The target is a CYTH domain-containing protein from unclassified Nitrospirota, possibly just one domain of it.

Target sequence: MEIHQVEGFDPQRRSFNRNAEIHRSDQGLSGRFHYEGLRVETGTHFEVHLVMADLIERLQRLGFAQLRSRVNFKGSRYLAERHPWVDYQDPVAR

Starting nanobody (numbered sequentially, not by an antibody scheme): QVQLAETGGGLVQPGGARTLSCAASESISFFNSMGWYRQAPGKPRELVAEITVFGSTRYGDSLKGRFTISRDNAANTVNLQMNNLAPEDTALYYCNAKLIRDYKRSDYWGQGTQVTVSS

Computed backbone of the complex, before any changes:
Amino acid sequence: MEIHQVEGFDPQRRSFNRNAEIHRSDQGLSGRFHYEGLRVETGTHFEVHLVMADLIERLQRLGFAQLRSRVNFKGSRYLAERHPWVDYQDPVAR
Amino acid sequence: QVQLAETGGGLVQPGGARTLSCAASESISFFNSMGWYRQAPGKPRELVAEITVFGSTRYGDSLKGRFTISRDNAANTVNLQMNNLAPEDTALYYCNAKLIRDYKRSDYWGQGTQVTVSS
């Protein structure tokens, strides 16, 4: 199971930081995200980056903005620098 | 090695229409998004249209709703329908694919296809 830290602004323009969990099954990979009673689950994908893309689009549709993510826990302490943040572009209001 | 190939450019009269297609060496569903940019001589490259792997679209501000981007999974292409073309649409049109993988963003570009609108 991979954990990705997600940061940004919620629909009320408050900053947030929460973990997304990437779960593996026989059918592939899916993501789960919980925030103040909100539960978001992705579809099933064969690539981690597609799970994250799915999650980010769902959050953007819910009004989350300025989202960025990074892998949070890989189970290795040797990752001293940690992976850099990846920024996601907000949807254009149109 | 990701390769993108544009087709559909050429000469067109004002008011005409044209469809550009971008074929990819990878499944178009592998990338986070694909899109079209254009560059006219002496001007910066600008966004024309972008579509995510899940179908969300965005368009450049100057297009006035004349252009539509779409995905064709069966053909493995991303297509740009351009309507009511005007001389200001004359440019080299580039296909772009964006991938956010291995903790970094990567951009891939085609060689471009010329669209020329002449009166």
């Amino acid at each position: 199971m991979e954990i990705h830290q997600v940061e940004g602004f919620d629909p009320q323009r408050r900053s947030f930081n929460r973990n997304a969990e990437i779960h593996r099954s026989d059918q592939g990979l899916s993501g789960r995200f919980h925030y103040e009673g909100l539960r978001v689950e992705t579809g099933t994908h064969f690539e981690v980056h597609l799970v994250m893309a799915d999650l980010i689009e769902r959050l953007q549709r819910l009004g989350f903005a300025q989202l960025r993510s990074r892998v949070n826990f890989k189970g290795s302490r040797y990752l001293a620098e940690r992976h850099p943040w990846v920024d996601y572009q907000d949807p254009v209001a149109r | 090695q990701v390769q993108l190939a544009e087709t559909g450019g050429g000469l067109v009269q004002p008011g005409g229409a044209r469809t550009l297609s971008c074929a990819a060496s990878e499944s178009i569903s592998f990338f986070n998004s694909m899109g079209w940019y254009r560059q006219a001589p002496g001007k910066p490259r600008e966004l024309v249209a972008e579509i995510t792997v899940f179908g969300s679209t965005r368009y450049g501000d100057s297009l006035k709703g004349r252009f539509t981007i779409s995905r064709d999974n069966a053909a493995n292409t991303v297509n740009l329908q351009m309507n009511n073309l005007a001389p200001e649409d004359t440019a080299l049109y580039y296909c772009n694919a964006k991938l956010i993988r291995d903790y970094k963003r990567s951009d891939y570009w085609g060689q471009g296809t010329q669209v020329t609108v002449s009166s």

All structures and binding effects here are computed predictions, and none has been measured.

Step 1 is F31A/S56Y. The binder's Phe31, in CDR1, only grazes target Leu50, while Ser56, in CDR2, hydrogen-bonds to target Glu57. Computed against the starting design, the pair is strongly negative for binding. The variant has no reliable placement on the target, so there are no new contacts to read. Tyrosine may be too bulky to replace the serine, or Phe31 may help support its loop, but the two effects cannot be separated.

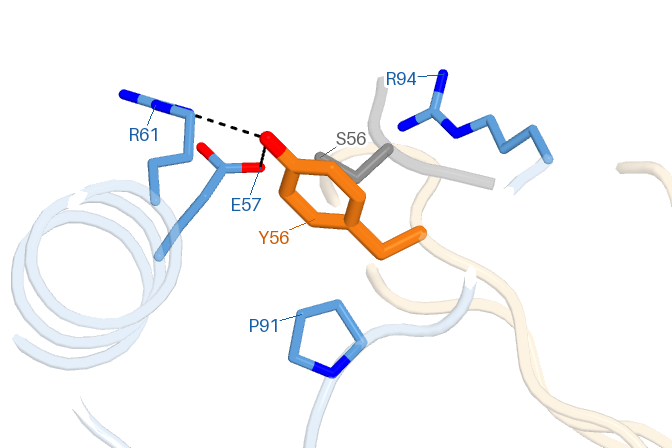
S56Y near target Glu57, Arg61, Pro91 and Arg94, with the old side chain in gray, the new one in orange and target residues in blue. Each close-up shows one of several predicted models, with close polar atoms joined by dashes; the text follows the consensus of the predictions, so the two can differ.

Step 2 is F30N. Phe30, in CDR1, rests against target His49 and hydrogen-bonds to it through the backbone. Relative to the starting design, this makes the nanobody a much poorer predicted binder. The model cannot settle on a complex. Asparagine could in principle make the same backbone bond, so the likely loss is the broad aromatic surface against the histidine.

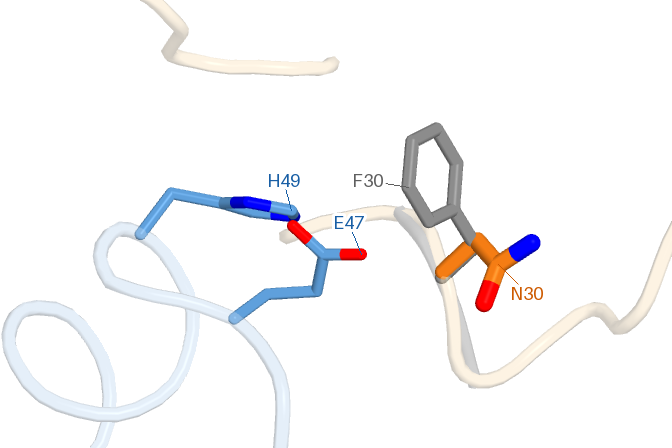
F30N laid onto the earlier design's pose, beside target Glu47 and His49.

Step 3 is I100R/Y103S, both in CDR3. Ile100 sits against target Val86 and Tyr88, and Tyr103 against target Val71 and His83. For this pair, the model expects binding to fall sharply. No convincing binding mode emerges. One mutation puts a charge on a largely hydrophobic patch and the other removes a ring, so either could be responsible.

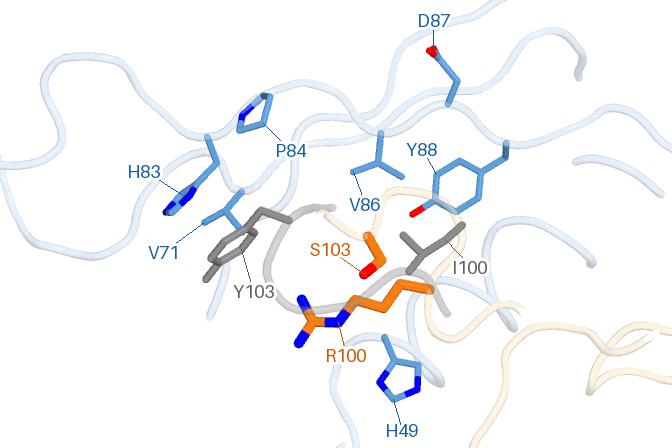
I100R/Y103S laid onto the earlier design's pose, with target residues including Val71, His83, Val86 and Tyr88.

Step 4 is F54D. Phe54, in CDR2, lies across target His45 and the helix residues Ala53, Asp54 and Glu57. On a quick pass, the mutation seems to hurt predicted binding badly. The nanobody's position again becomes uncertain. Aspartate gives up the ring's coverage and brings a negative charge toward two acidic target residues, which probably compounds the damage.

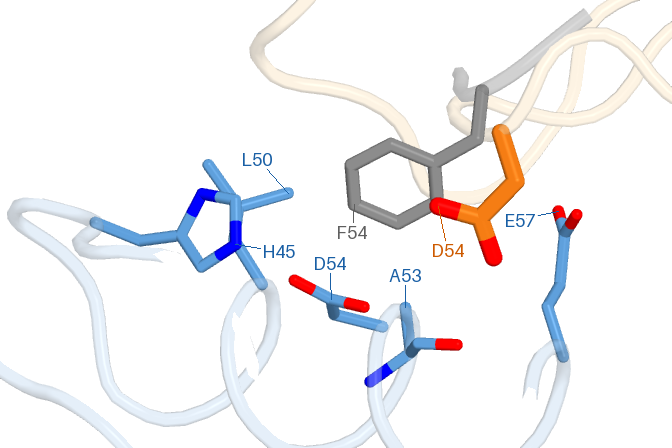
F54D laid onto the earlier design's pose, near target His45, Leu50, Ala53, Asp54 and Glu57.

Step 5 is F30Y/T52Y. Phe30 is the ring on target His49, and Thr52, in CDR2, touches and hydrogen-bonds to target Glu57. If both mutations were made, binding would be expected to improve, and this variant becomes the current lead. Tyr30 keeps both kinds of contact with His49. Tyr52 lies against Glu57 without the threonine's hydrogen bond, but the backbones of binder Phe54 and Gly55 now bond to Glu57, and that of Phe54 also reaches target Arg61. CDR2 may simply be better seated on the helix, though neither mutation can take the credit alone.

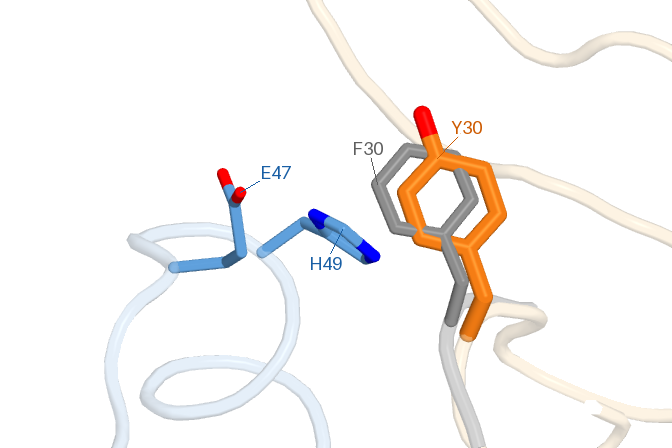
F30Y beside target Glu47 and His49.

Step 6 is Y52H, which replaces the ring lying against target Glu57. Computed against the current lead, it is strongly negative for binding. The model offers no dependable complex. Histidine is aromatic too, but its smaller, more polar ring may be a poor substitute against the glutamate's carbon chain.

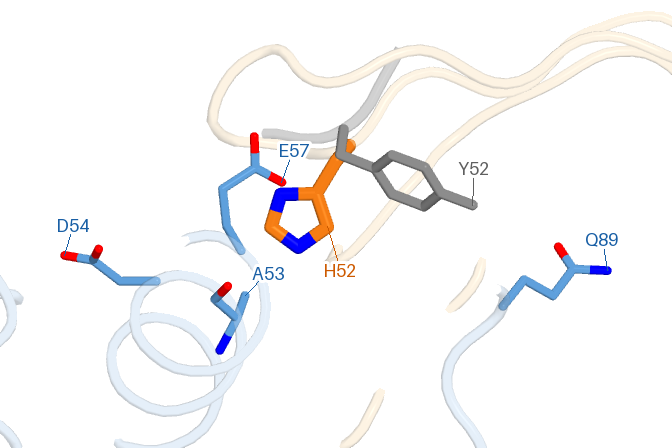
Y52H near target Ala53, Asp54, Glu57 and Gln89.

Step 7 is S56R/R101H. Ser56 bonds to target Glu57 through both side chain and backbone, and Arg101, in CDR3, forms a salt bridge with target Glu47. Relative to the current lead, the pair gives a poorer predicted binder. Arg56 touches Glu57 and Pro91 without the serine's bonds and sits close to the like charge of target Arg61. His101 only brushes Glu47 and His49. Binder Tyr30 gains contact with Glu47, but the backbone bonds from Phe54 to Arg61 and from Gly55 to Glu57 disappear. Both mutations plausibly contribute, since each gives up a polar interaction.

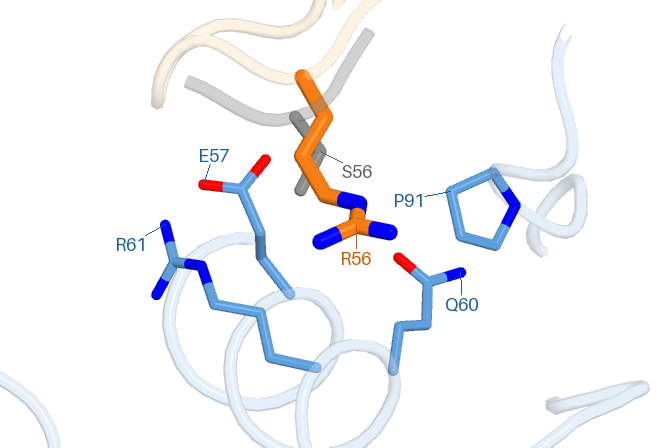
S56R among target Glu57, Gln60, Arg61 and Pro91.

Step 8 is R101K, changing only the residue that pairs with target Glu47. Here the model expects binding to rise, and the variant takes over as the current lead. Lys101 keeps the salt bridge and also leans on target His49. Elsewhere, binder Ser56 settles against Glu57, and binder Tyr59 gains a backbone-to-backbone hydrogen bond with target Val92 and contact with Ala93. Lysine's slimmer tip may fit better while supplying the same charge, although that does not directly explain the distant gains.

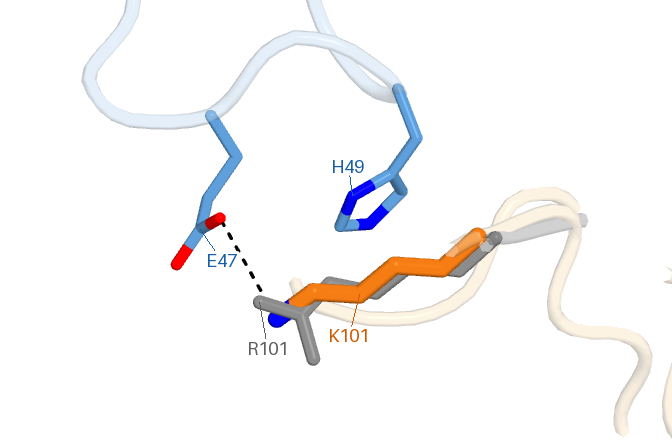
R101K beside target Glu47 and His49.

Step 9 is Y52N, again at the ring against target Glu57. At first pass, it appears to hurt predicted binding severely. Asn52 does hydrogen-bond to Glu57, but the backbone bonds to that glutamate from binder Phe54, Gly55 and Ser56 are all lost. A large ring at 52 apparently helps position the loop, and that seems to matter more than a direct side-chain bond.

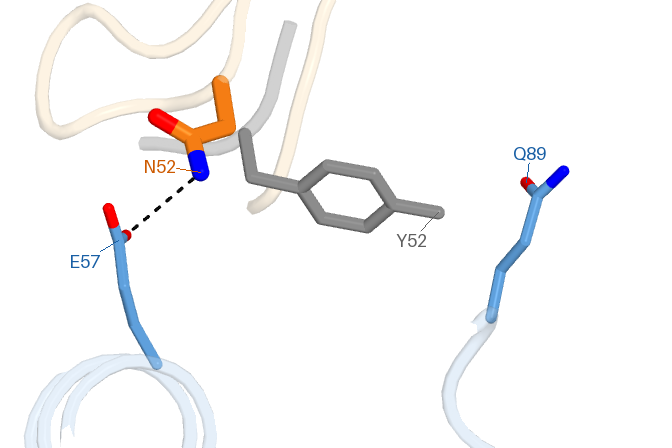
Y52N near target Glu57 and Gln89.

Step 10 is Y30D. Tyr30 covers target His49 and bonds to it through the backbone. With this mutation, binding would probably be heavily compromised, according to the model. Asp30 retains the backbone bond but loses the side-chain contact, and binder Tyr59 lets go of target Val92 and Ala93. Together with F30N, this suggests that the ring is what counts. A negative charge near target Glu47 may add to the cost.

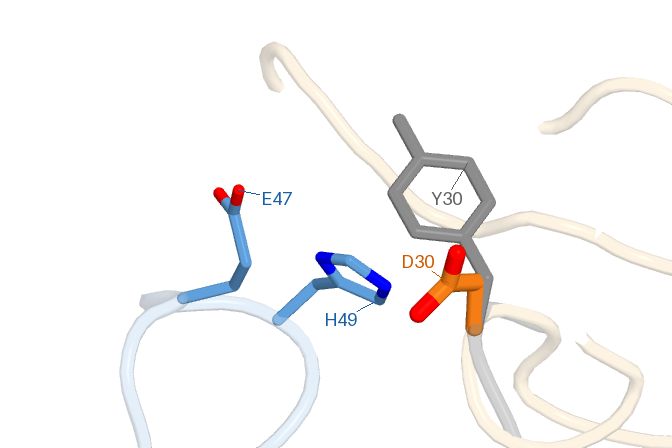
Y30D beside target Glu47 and His49.

Step 11 is R58P. The binder's Arg58, in CDR2, runs along target Gln89, Asp90, Pro91 and Val92. The computed effect against the current lead is strongly negative for binding. Pro58 reaches only Pro91 and Val92, and binder Ser56 loses its hold on Glu57 entirely. Proline is short, lacks a backbone NH and restricts the chain, so it probably distorts this stretch as well as covering less of the target.

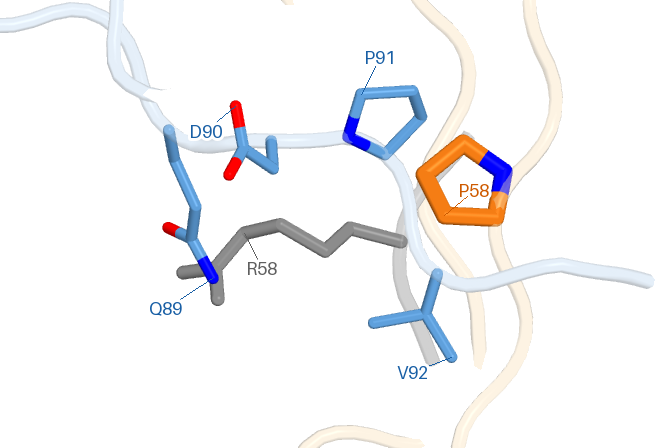
R58P alongside target Gln89, Asp90, Pro91 and Val92.

Step 12 is S29Y/F54L. Ser29, in CDR1, has only a glancing contact with target Leu50. Phe54 spans target His45, Leu50, Ala53, Asp54 and Glu57, with backbone bonds to Glu57 and Arg61. Compared with the current lead, the result is a poorer predicted binder. Tyr29 still only skims Leu50. Leu54 keeps the backbone bonds but sits against target Asp54, Glu57 and Arg58, leaving His45, Leu50 and Ala53. Binder Val53 moves from Leu50 to Ala53, and despite new bonds from Val53 to Glu57 and Ser56 to Arg61, binder Thr57 and Tyr59 lose their backbone pairing with target Val92. This looks like CDR2 sliding along the helix, though F54L is not isolated here.

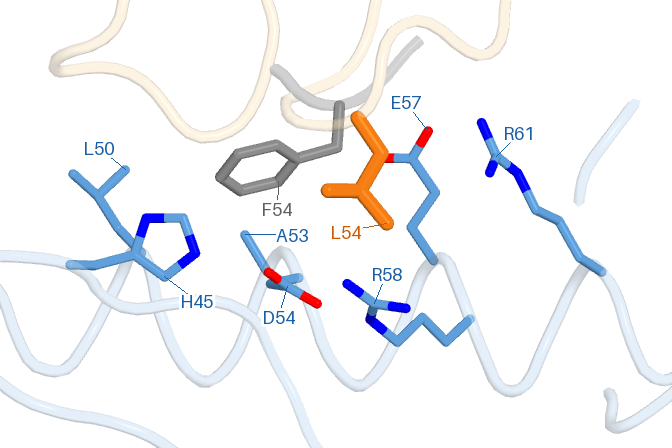
F54L with target His45, Leu50, Ala53, Asp54, Glu57, Arg58 and Arg61.

Step 13 is F54I/G55R. Phe54 makes the broad contact just described, and its neighbor Gly55 bonds to target Glu57 through the backbone. The model expects binding to fall. Ile54 lies against target Asp54, Glu57, Arg58 and Arg61, while Arg55 keeps the backbone bond without adding a salt bridge. Binder Val53 shifts as before, and the pairing with target Val92 is lost again. The resemblance to step 12 points toward the missing phenylalanine.

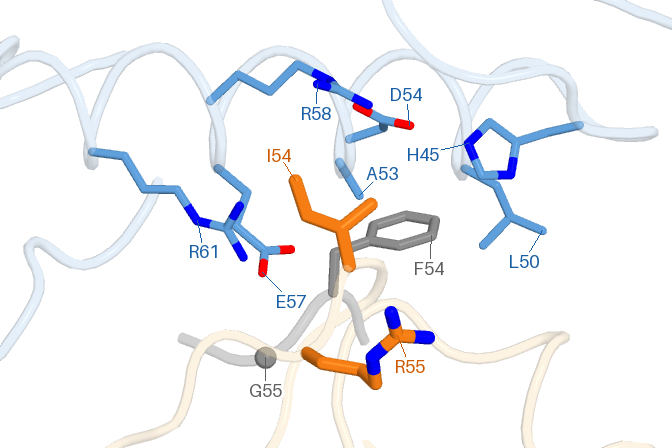
F54I/G55R with target residues including His45, Leu50, Asp54, Glu57, Arg58 and Arg61.

Step 14 is G55D/Y103F. Gly55 contributes its backbone bond to target Glu57, and Tyr103 contacts target Val71 and His83. A quick look at the prediction says the pair hurts binding. Asp55 preserves the backbone bond, Phe103 moves over to target Pro84, and binder Thr57 and Tyr59 lose their pairing with Val92, along with Tyr59's contact with Ala93. The cause could be an acid next to Glu57, the loss of glycine's flexibility or the missing tyrosine hydroxyl.

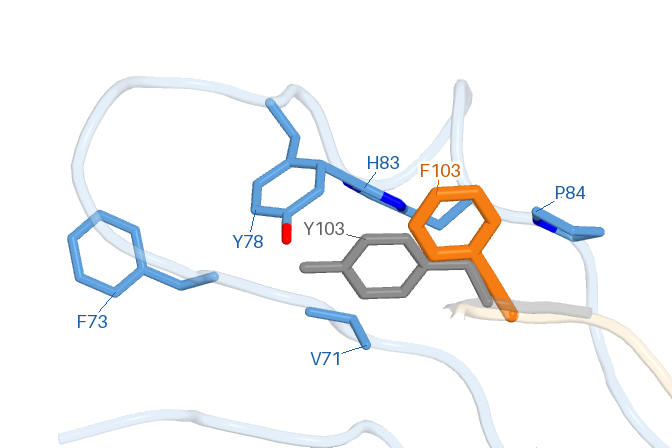
Y103F near target Val71, Phe73, Tyr78, His83 and Pro84.

Step 15 is Y59T/I100V. Tyr59, at the end of CDR2, pairs with the backbone of target Val92 and lies against Ala93 and Arg94. Ile100 touches target Val86 and Tyr88. If these were made, binding would be expected to suffer greatly. Thr59 has no lasting contact with the target, Val100 reaches only Val86, and framework residues Gly65, Phe67 and Thr68 lose their hydrogen bonds to target Arg94. The tyrosine probably helps hold the target's C-terminal tail against the framework, but the shorter side chain at 100 may share the blame.

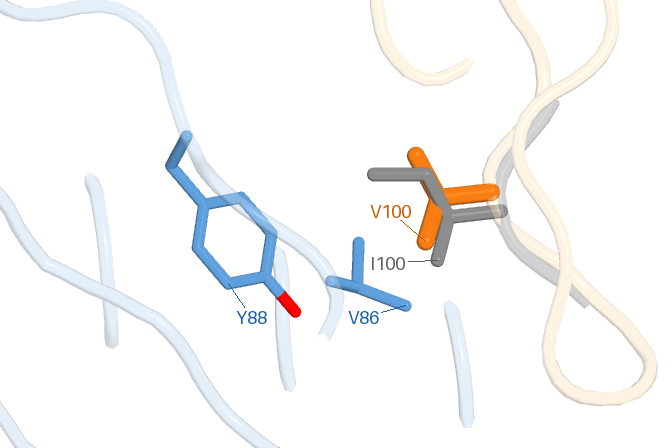
I100V beside target Val86 and Tyr88.

Step 16 is F54I alone, replacing the ring that stretches from target His45 to Glu57. Computed against the current lead, it is negative for binding. Ile54 again sits against target Asp54, Glu57, Arg58 and Arg61. Binder Val53 trades Leu50 for Ala53 and a backbone bond to Glu57, Tyr30 picks up Glu47, and the Val92 pairing disappears. Replacing Phe54 is therefore enough to produce the shift seen in steps 12 and 13. Hydrophobicity alone seems insufficient here, and the flat ring probably keeps the loop in register.

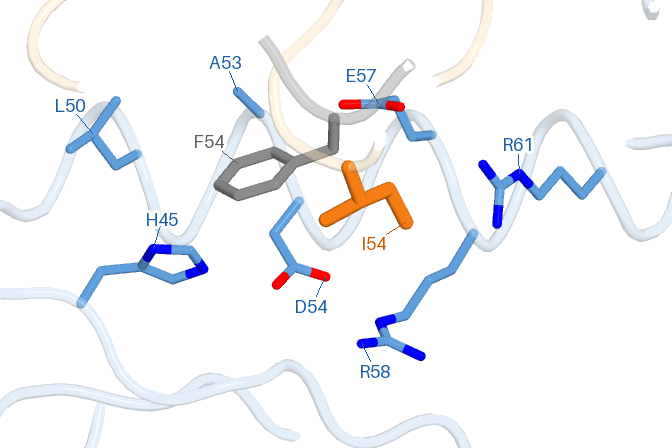
F54I with target His45, Leu50, Ala53, Asp54, Glu57, Arg58 and Arg61.

Step 17 is Y52F/R105L. Tyr52 lies against target Glu57, and Arg105, in CDR3, makes only marginal contact with target Asp87. Relative to the current lead, the pair yields a better predicted binder and is carried forward. Phe52 keeps the contact with Glu57, so the hydroxyl appears dispensable, while Leu105 has no stable contact with the target. The contacts do not explain the gain or show which mutation supplies it.

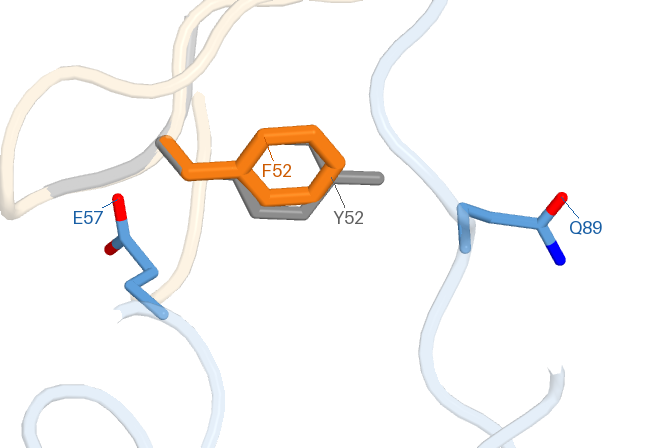
Y52F near target Glu57 and Gln89.

That variant is the best design overall. It carries F30Y/T52F/R101K/R105L relative to the start, is predicted to bind far better, and has a confidently modelled interface.

Final sequence: QVQLAETGGGLVQPGGARTLSCAASESISYFNSMGWYRQAPGKPRELVAEIFVFGSTRYGDSLKGRFTISRDNAANTVNLQMNNLAPEDTALYYCNAKLIKDYKLSDYWGQGTQVTVSS

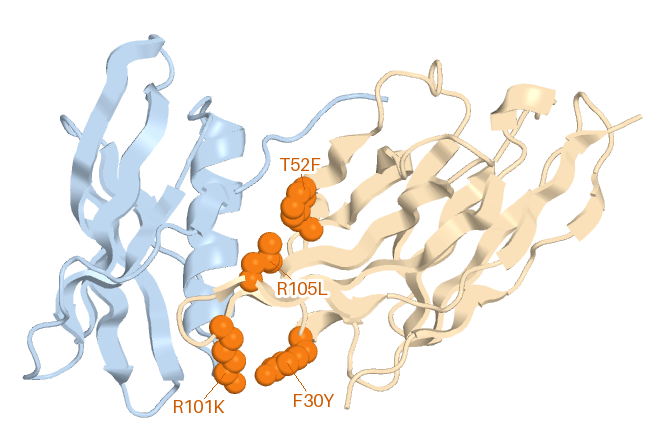
The final complex, with the target in pale blue, the binder in pale orange and the side chains that differ from the start as orange spheres.

The predictions favor a binder whose CDR2 sits closely on the target helix around Glu57. That means phenylalanine or tyrosine at binder position 52, phenylalanine at 54 reaching His45, Leu50 and Ala53, and the small Gly55 and Ser56 hydrogen-bonding to Glu57. At the nearby target His49 and Glu47, they favor an aromatic ring at binder position 30 and a positive charge at 101, with lysine ahead of arginine.

The modelled interface also relies on the target's C-terminal stretch. Binder Arg58 lies along it, Thr57 and Tyr59 pair with the backbone of Val92, and the framework bonds to Arg94. In CDR3, Ile100 on target Val86 and Tyr88, and Tyr103 on target Val71 and His83, look worth keeping, although both were only changed alongside other mutations.

The predictions argue against small polar or acidic residues in place of the rings at 30, 52 and 54, histidine at 52, aliphatic substitutes at 54 and proline at 58. With less certainty, they also disfavor bulky residues at 56 and charged ones at 55 or 100.